# Side-chain substitutions in a minibinder against a ParE-like toxin domain

Target, a type II bacterial toxin-antitoxin system ParE-like toxin domain-containing protein: MSEEQNQAEIEVYQTNRFEKALDKLPQQFRSVVEDEIDAIVENPELGELKKGDLSYLRVHKFKLNNQLTLLGYSWNQSQLIIHLLSLGSHENFYQQQKKMRKSDLKLIR

Starting minibinder, 89 residues: MSRYERAERRLRRINELSREKDPDSPLQVIPRKNYPVVTGFDSPYGPLLRRIARAIPAVQRAEGTPEEERLLDELERLLDELERVVRAR

Modelled complex:
């Protein structure tokens, strides 16, 4: 049935910089980030949608090793695709995402 | 061990081989508990990696149905190609 065939599962992609940030973490902290990714997959609108020149970006905030950590991602509802873009601390996070904007927009189109 | 479990273990070994050859290799599909994750989606191998990522949940949804065997055949074929690409590097 076409209705059953159209219930596509959410696809998750990640950038190289996201993967490298995750791989640098000790295993117990990687597990925490992976749990937060699970939460995003369960509810793709969990992260706050940003405005302006970062209007494609959602940011999910959580504690990692008692430090506020930001996970930047995009959600394409029509295609059911999440792109995991960035993982880092709050300091300079948004400035860094502005620097990556053109590259990220090419990836997520 | 089920046929799917063997395919998943095979994928994990292919991912390990890929990282052994190049620790920054984009040639990976990570079979996480709830969803596969594609790293190299923007590489020339992106289409292959996406097909594998789609095949995994399709097999899981088809568990116990007549479609399961056909979907496992497709997944295994895709893993053959991924392994070939990884070994050629």
């Amino acid at each position: 049935m076409s209705e059953e065939q159209n219930q596509a599962e959410i696809e998750v992609y990640q950038t190289n910089r996201f993967e490298k940030a995750l791989d640098k973490l000790p295993q117990q902290f990687r597990s925490v980030v992976e749990d937060e990714i699970d939460a995003i997959v369960e509810n793709p609108e969990l992260g706050e949608l940003k405005k302006g020149d970062l209007s494609y970006l959602r940011v999910h905030k959580f504690k990692l090793n008692n430090q506020l950590t930001l996970l930047g991602y995009s959600w394409n509802q029509s295609q059911l695709i999440i792109h995991l873009l960035s993982l880092g601390s709050h300091e300079n996070f948004y400035q860094q995402q502005k620097k990556m904007r053109k590259s990220d927009l090419k990836l997520i189109r | 061990m089920s046929r799917y479990e063997r395919a998943e273990r095979r994928l994990r070994r292919i991912n390990e081989l890929s990282r052994e050859k190049d620790p920054d290799s984009p040639l990976q599909v990570i079979p996480r508990k709830n969803y596969p994750v594609v790293t190299g989606f923007d590489s020339p191998y992106g289409p292959l990696l996406r097909r594998i990522a789609r095949a995994i949940p399709a097999v899981q949804r088809a568990e116990g149905t007549p479609e399961e065997e056909r979907l496992l055949d497709e997944l295994e074929r895709l893993l053959d190609e991924l392994e070939r690409v990884v070994r050629a590097r």

The site centred on a target strand running through E11, V12, Y13 and Q14, which paired with the binder's second strand. Nearby target helices presented acidic E19, D23, E34 and D38, along with nonpolar I37, V41 and L107. Binding was never measured; all structures and outcomes here are computed predictions. Each design made one binder substitution in the current lead, initially the starting sequence.

## The second helix and the loop before it

With R to Q at position 54, the predicted complex held about as well as before. This second-helix arginine had packed against target E11 and formed a salt bridge with it. Glutamine offered a hydrogen bond instead, apparently a fair exchange. R54 stayed.

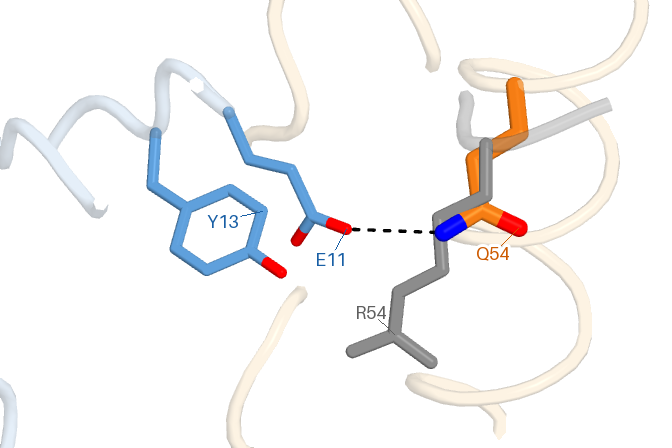
R to Q at position 54, with the old side chain gray, the new one orange, and target E11 and Y13 blue. The close-ups each come from a single predicted structure, whose polar contacts are dashed; the text counts only contacts that most of the models share.

The binder bearing F to N at position 41 was predicted to stick less well than the current lead. The loop phenylalanine had rested against target Y13, Q14, H83 and L107. With asparagine, the binder could not be placed reliably, leaving its contacts unknown.

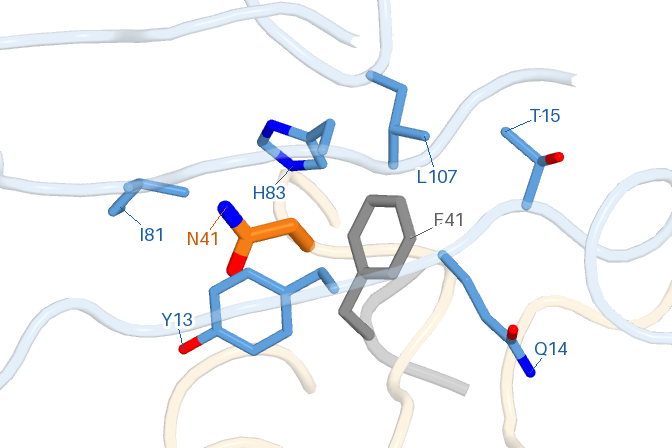
F to N at position 41, with target Y13, Q14, T15, I81, H83 and L107.

The modelled interface for R to V at position 50 was better, and this design became the current lead. Arginine had leaned on target Y13 from the second helix, whereas valine only grazed it. Binder Y35 gained a hydrogen bond to the backbone of target D38, but the local contacts did not explain the improvement.

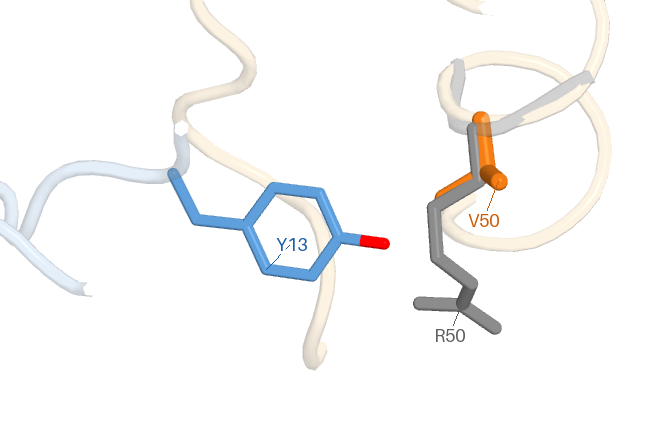
R to V at position 50, with target Y13.

## The first helix

Owing to E to R at position 16, the modelled complex weakened. Neither side chain touched the target consistently, yet binder Y35 lost its hydrogen bonding to target D38, suggesting that the charge reversal acted indirectly.

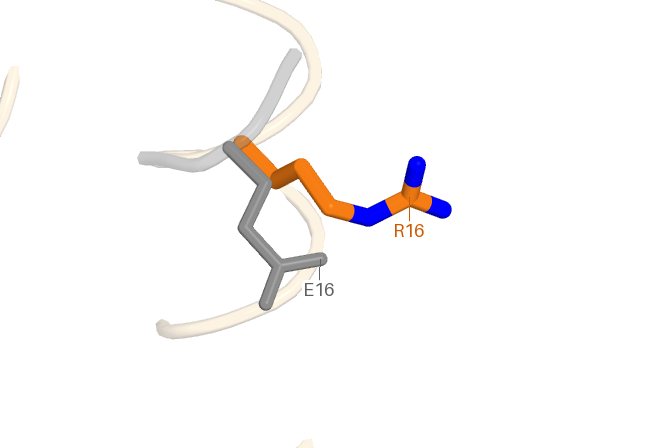
E to R at position 16, with no target residue close enough to draw.

The binder carrying L to R at position 17 was expected to bind worse than the current lead. Neither residue had a lasting target contact to account for this. A charge in place of leucine may have disturbed the binder's own packing.

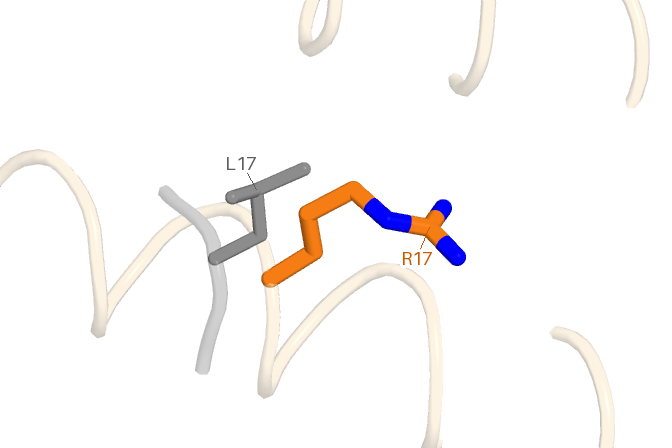
L to R at position 17, with no target residue in drawing range.

## The strands and neighbouring loops

For R to H at position 32, the predicted interface was far worse. The first-strand arginine had lain against target E34 in a salt bridge, while histidine merely brushed E34 and D38. Being shorter and mostly neutral, it probably suited this acidic patch poorly. New packing between binder V50 and target Y13 did not compensate.

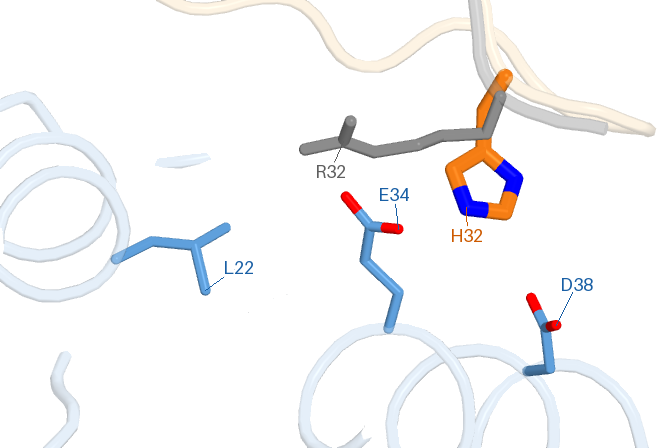
R to H at position 32, with target L22, E34 and D38.

With D to Y at position 42, the computed complex weakened. Both loop residues packed against target L107, and binder D24, T39 and V50 even gained contacts with target N16, E19 and Y13, respectively. The contacts left the decline unexplained.

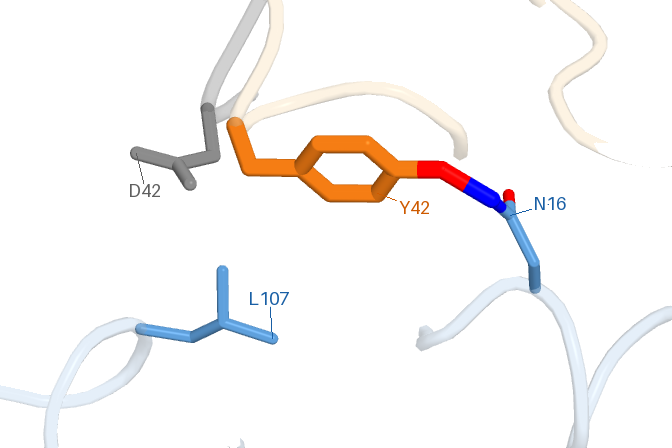
D to Y at position 42, with target N16 and L107.

The binder bearing V to Q at position 38 was predicted to stick far worse than the current lead. This second-strand valine had made backbone hydrogen bonds with target V12 and Q14 while packing against Y13. Glutamine gave no dependable binding arrangement, suggesting that the strand pairing also relied on the side chain.

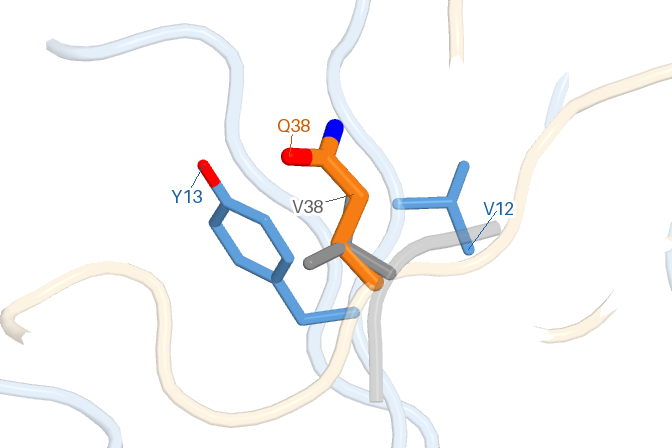
V to Q at position 38, with target V12 and Y13.

The computed interface for P to A at position 36 was far better, and the substitution was carried forward. Both residues only skimmed target V12. Elsewhere, binder R32 gained a salt bridge to target D38, binder T39 a hydrogen bond to target E19, and binder V50 packing against target Y13, while binder Y35 lost its bond to the target D38 backbone. Removing proline's constraint may have let the second strand settle better.

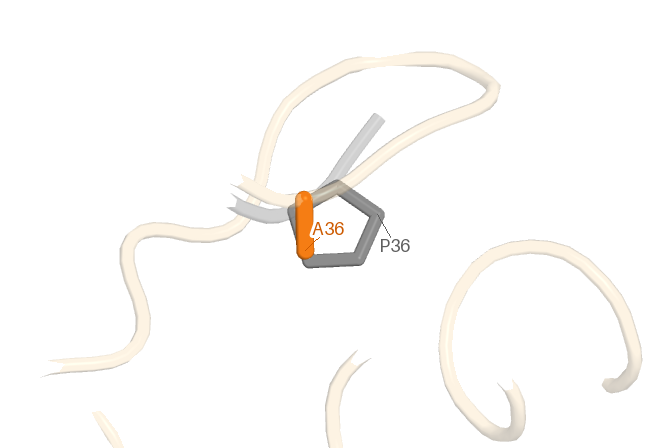
P to A at position 36, with no target residue near enough to draw.

Owing to V to R at position 38, the predicted complex weakened greatly. Valine's pairing with target V12 and Q14 and its packing against Y13 gave way to an uncertain placement. Like glutamine, arginine may have been too long and polar here.

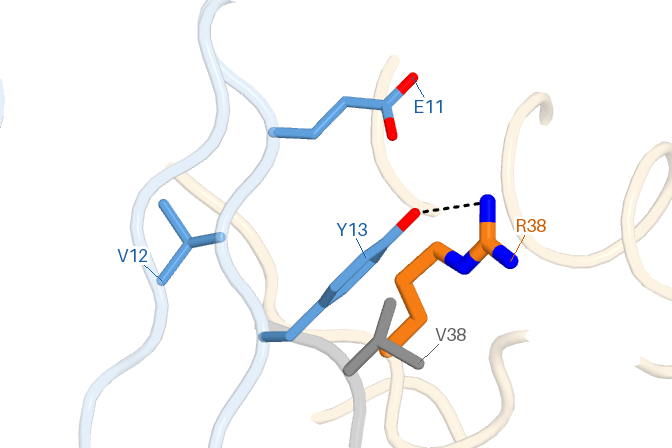
V to R at position 38, with target E11, V12 and Y13.

The binder with S to G at position 25 was predicted to bind better and became the current lead. The loop serine had made no stable target contact, while glycine lightly touched target N16. Binder D24 gained a backbone hydrogen bond to that residue, binder R19 packed against target D23, and binder R32 added a salt bridge to target D35, although binder T39 lost its hydrogen bond to target E19. Glycine's flexibility may have eased the loop's fit.

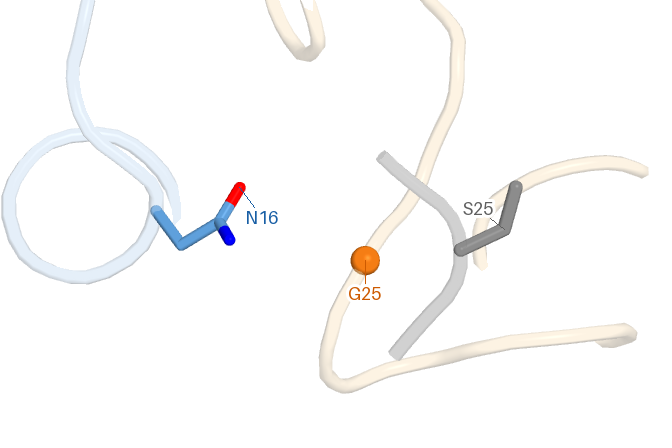
S to G at position 25, with target N16.

For R to P at position 32, the modelled interface was far worse than the current lead's. Arginine had formed salt bridges with target E34, D35 and D38, whereas proline made no persistent contact. Binder K33 picked up a salt bridge to D38 without rescuing the design. Lost charge was again a likely cause, and proline may also have distorted the strand.

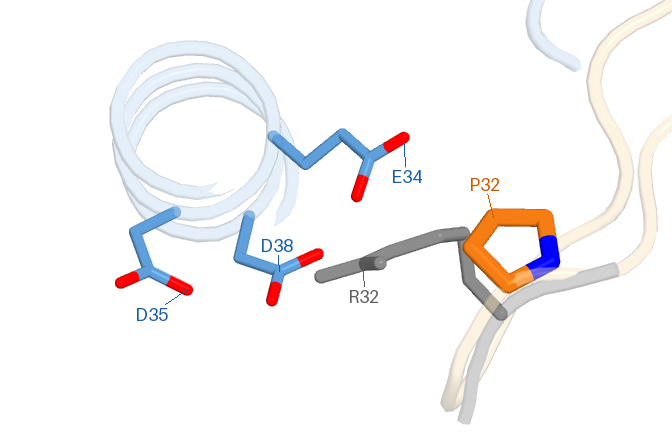
R to P at position 32, with target E34, D35 and D38.

With F to A at position 41, the predicted complex held about as before. Alanine kept the packing against target Y13 but gave up Q14, H83 and L107. The ring therefore seemed dispensable in this lead; the earlier asparagine result may have reflected that particular side chain or the earlier sequence.

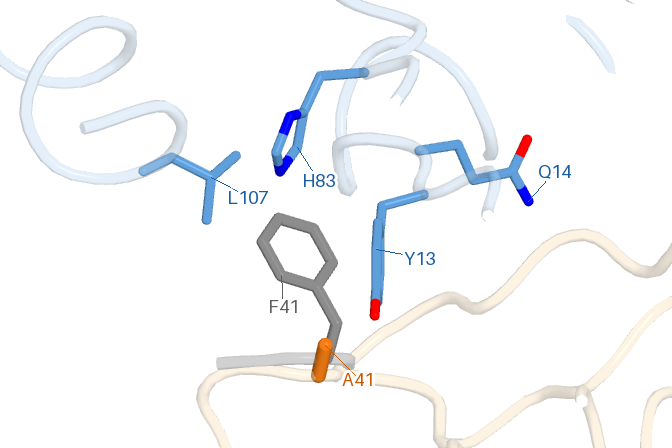
F to A at position 41, with target Y13, Q14, H83 and L107.

The binder bearing N to L at position 34 was expected to stick about as well as the current lead. By then this loop asparagine only grazed target E3, and leucine came just as lightly against target Q7 and A8. Neither seemed to contribute much, and N34 stayed.

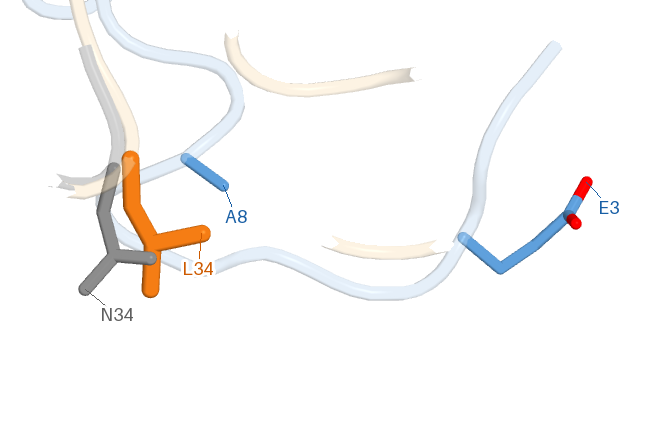
N to L at position 34, with target E3 and A8.

## Along the target strand

For V to R at position 50, the predicted interface was about equal to the current lead's. Both residues packed against target Y13. This reversal suggested that valine's earlier advantage depended on the surrounding sequence, though V50 was retained.

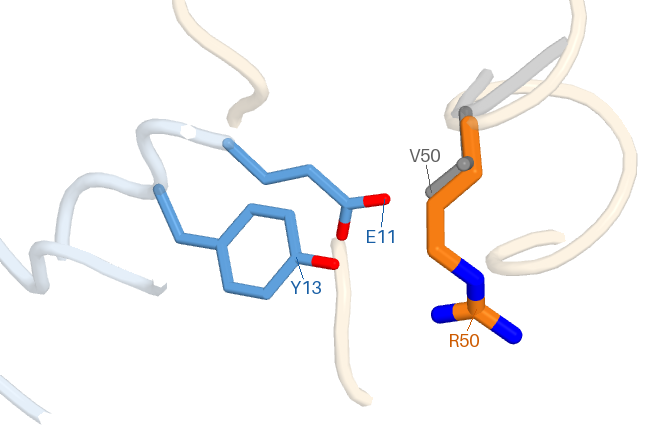
V to R at position 50, with target E11 and Y13.

With V to T at position 50, the modelled complex remained about as stable. Threonine, similar in shape but bearing a hydroxyl, traded packing against target Y13 for a hydrogen bond to it. The substitution was not adopted.

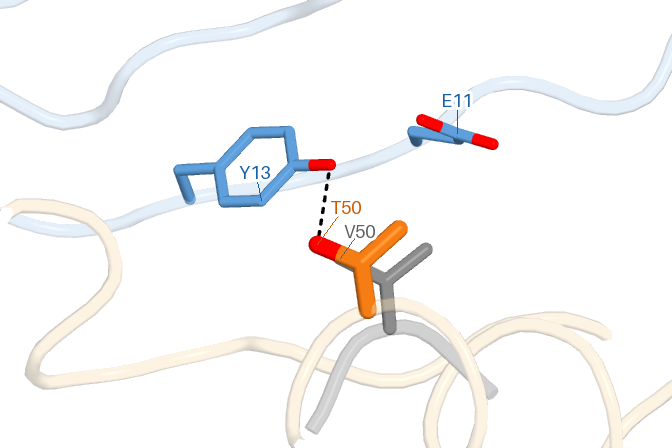
V to T at position 50, with target E11 and Y13.

The binder carrying V to E at position 37 was predicted to bind worse than the current lead. Valine had packed against target V12 and Q14; glutamate lay against target V12 and I37, close to E34, where like charges probably repelled. Binder R32 also lost its salt bridge to target D35, and binder Q28 and Y35 lost packing against target E19 and D38, respectively.

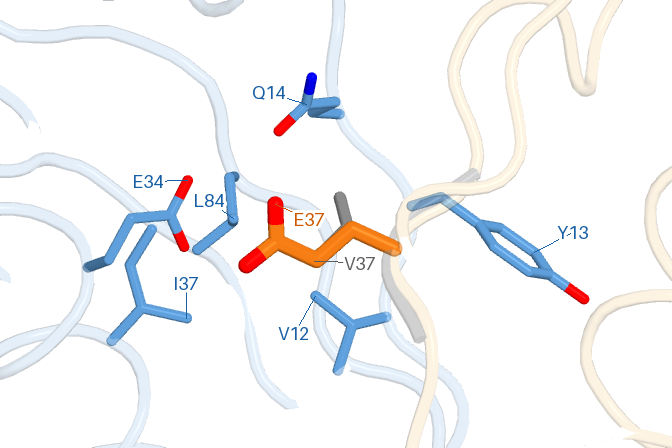
V to E at position 37, with target V12, Y13, Q14, E34, I37 and L84.

The computed interface for R to Y at position 54 roughly matched the current lead's. The salt bridge to target E11 became a hydrogen bond, with packing against target E9 and E11. As with glutamine, the charge appeared replaceable, but R54 stayed.

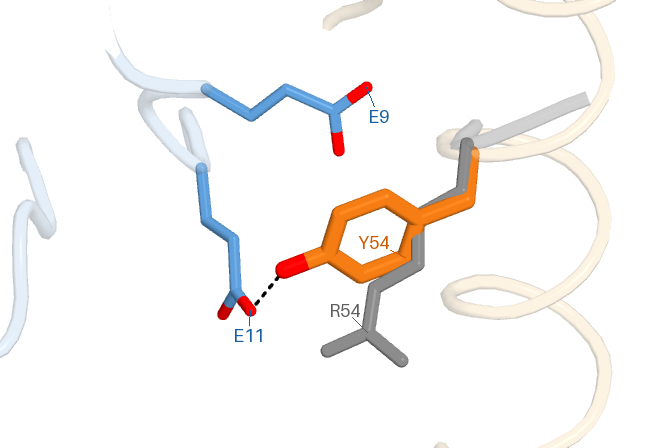
R to Y at position 54, with target E9 and E11.

With F to T at position 41, the predicted complex held about as well as before. Like alanine, threonine packed against target Y13 alone, giving up Q14, H83 and L107 at no evident cost. F41 was retained.

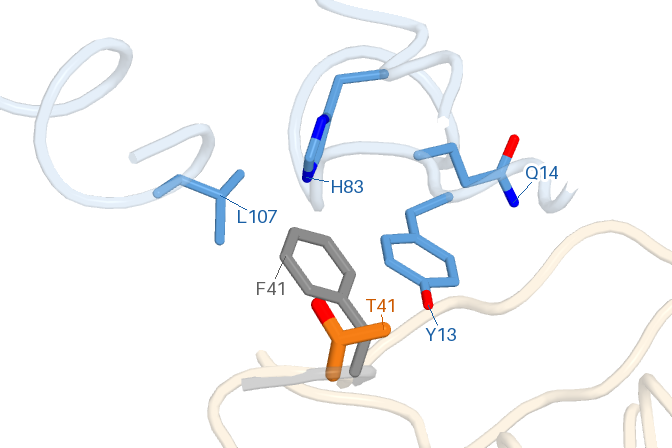
F to T at position 41, with target Y13, Q14, H83 and L107.

## The whole interface

The best design combined R to V at position 50, P to A at position 36 and S to G at position 25. It was predicted to bind far better than the start, with a confidently modelled interface.

Its sequence: MSRYERAERRLRRINELSREKDPDGPLQVIPRKNYAVVTGFDSPYGPLLVRIARAIPAVQRAEGTPEEERLLDELERLLDELERVVRAR

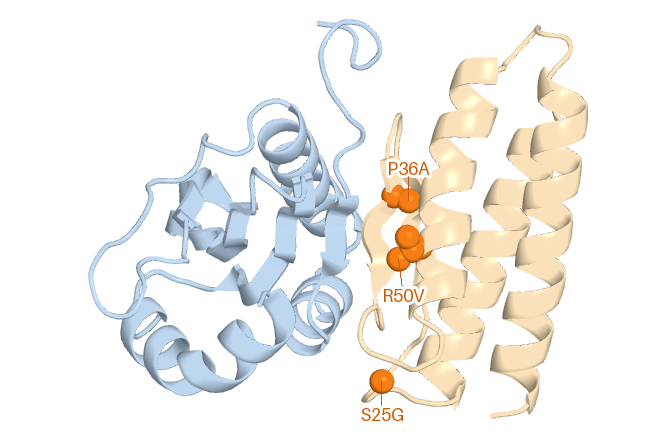
The final complex, with the target pale blue, the binder pale orange and side chains that differ from the start as orange spheres.

The predictions favored a binder strand paired with target V12 to Q14, with compact nonpolar valines at binder positions 37 and 38. Binder Y35 and T39 flanked them, while binder R19 and R61 formed outlying salt bridges, though none of these four was varied. At binder position 32, the predictions favored a long, positive side chain reaching target E34, D35 and D38. Alanine at 36 and glycine at 25 helped despite little direct contact, probably through backbone freedom. Positions 41, 50 and 54 tolerated several side chains in the final lead, each keeping contact with target Y13 or E11.

The binder changes predicted to be worth avoiding were long polar residues at 38, histidine or proline at 32, negative charge at 37, arginine at 16 or 17, tyrosine at 42 and, at least in the starting sequence, asparagine at 41.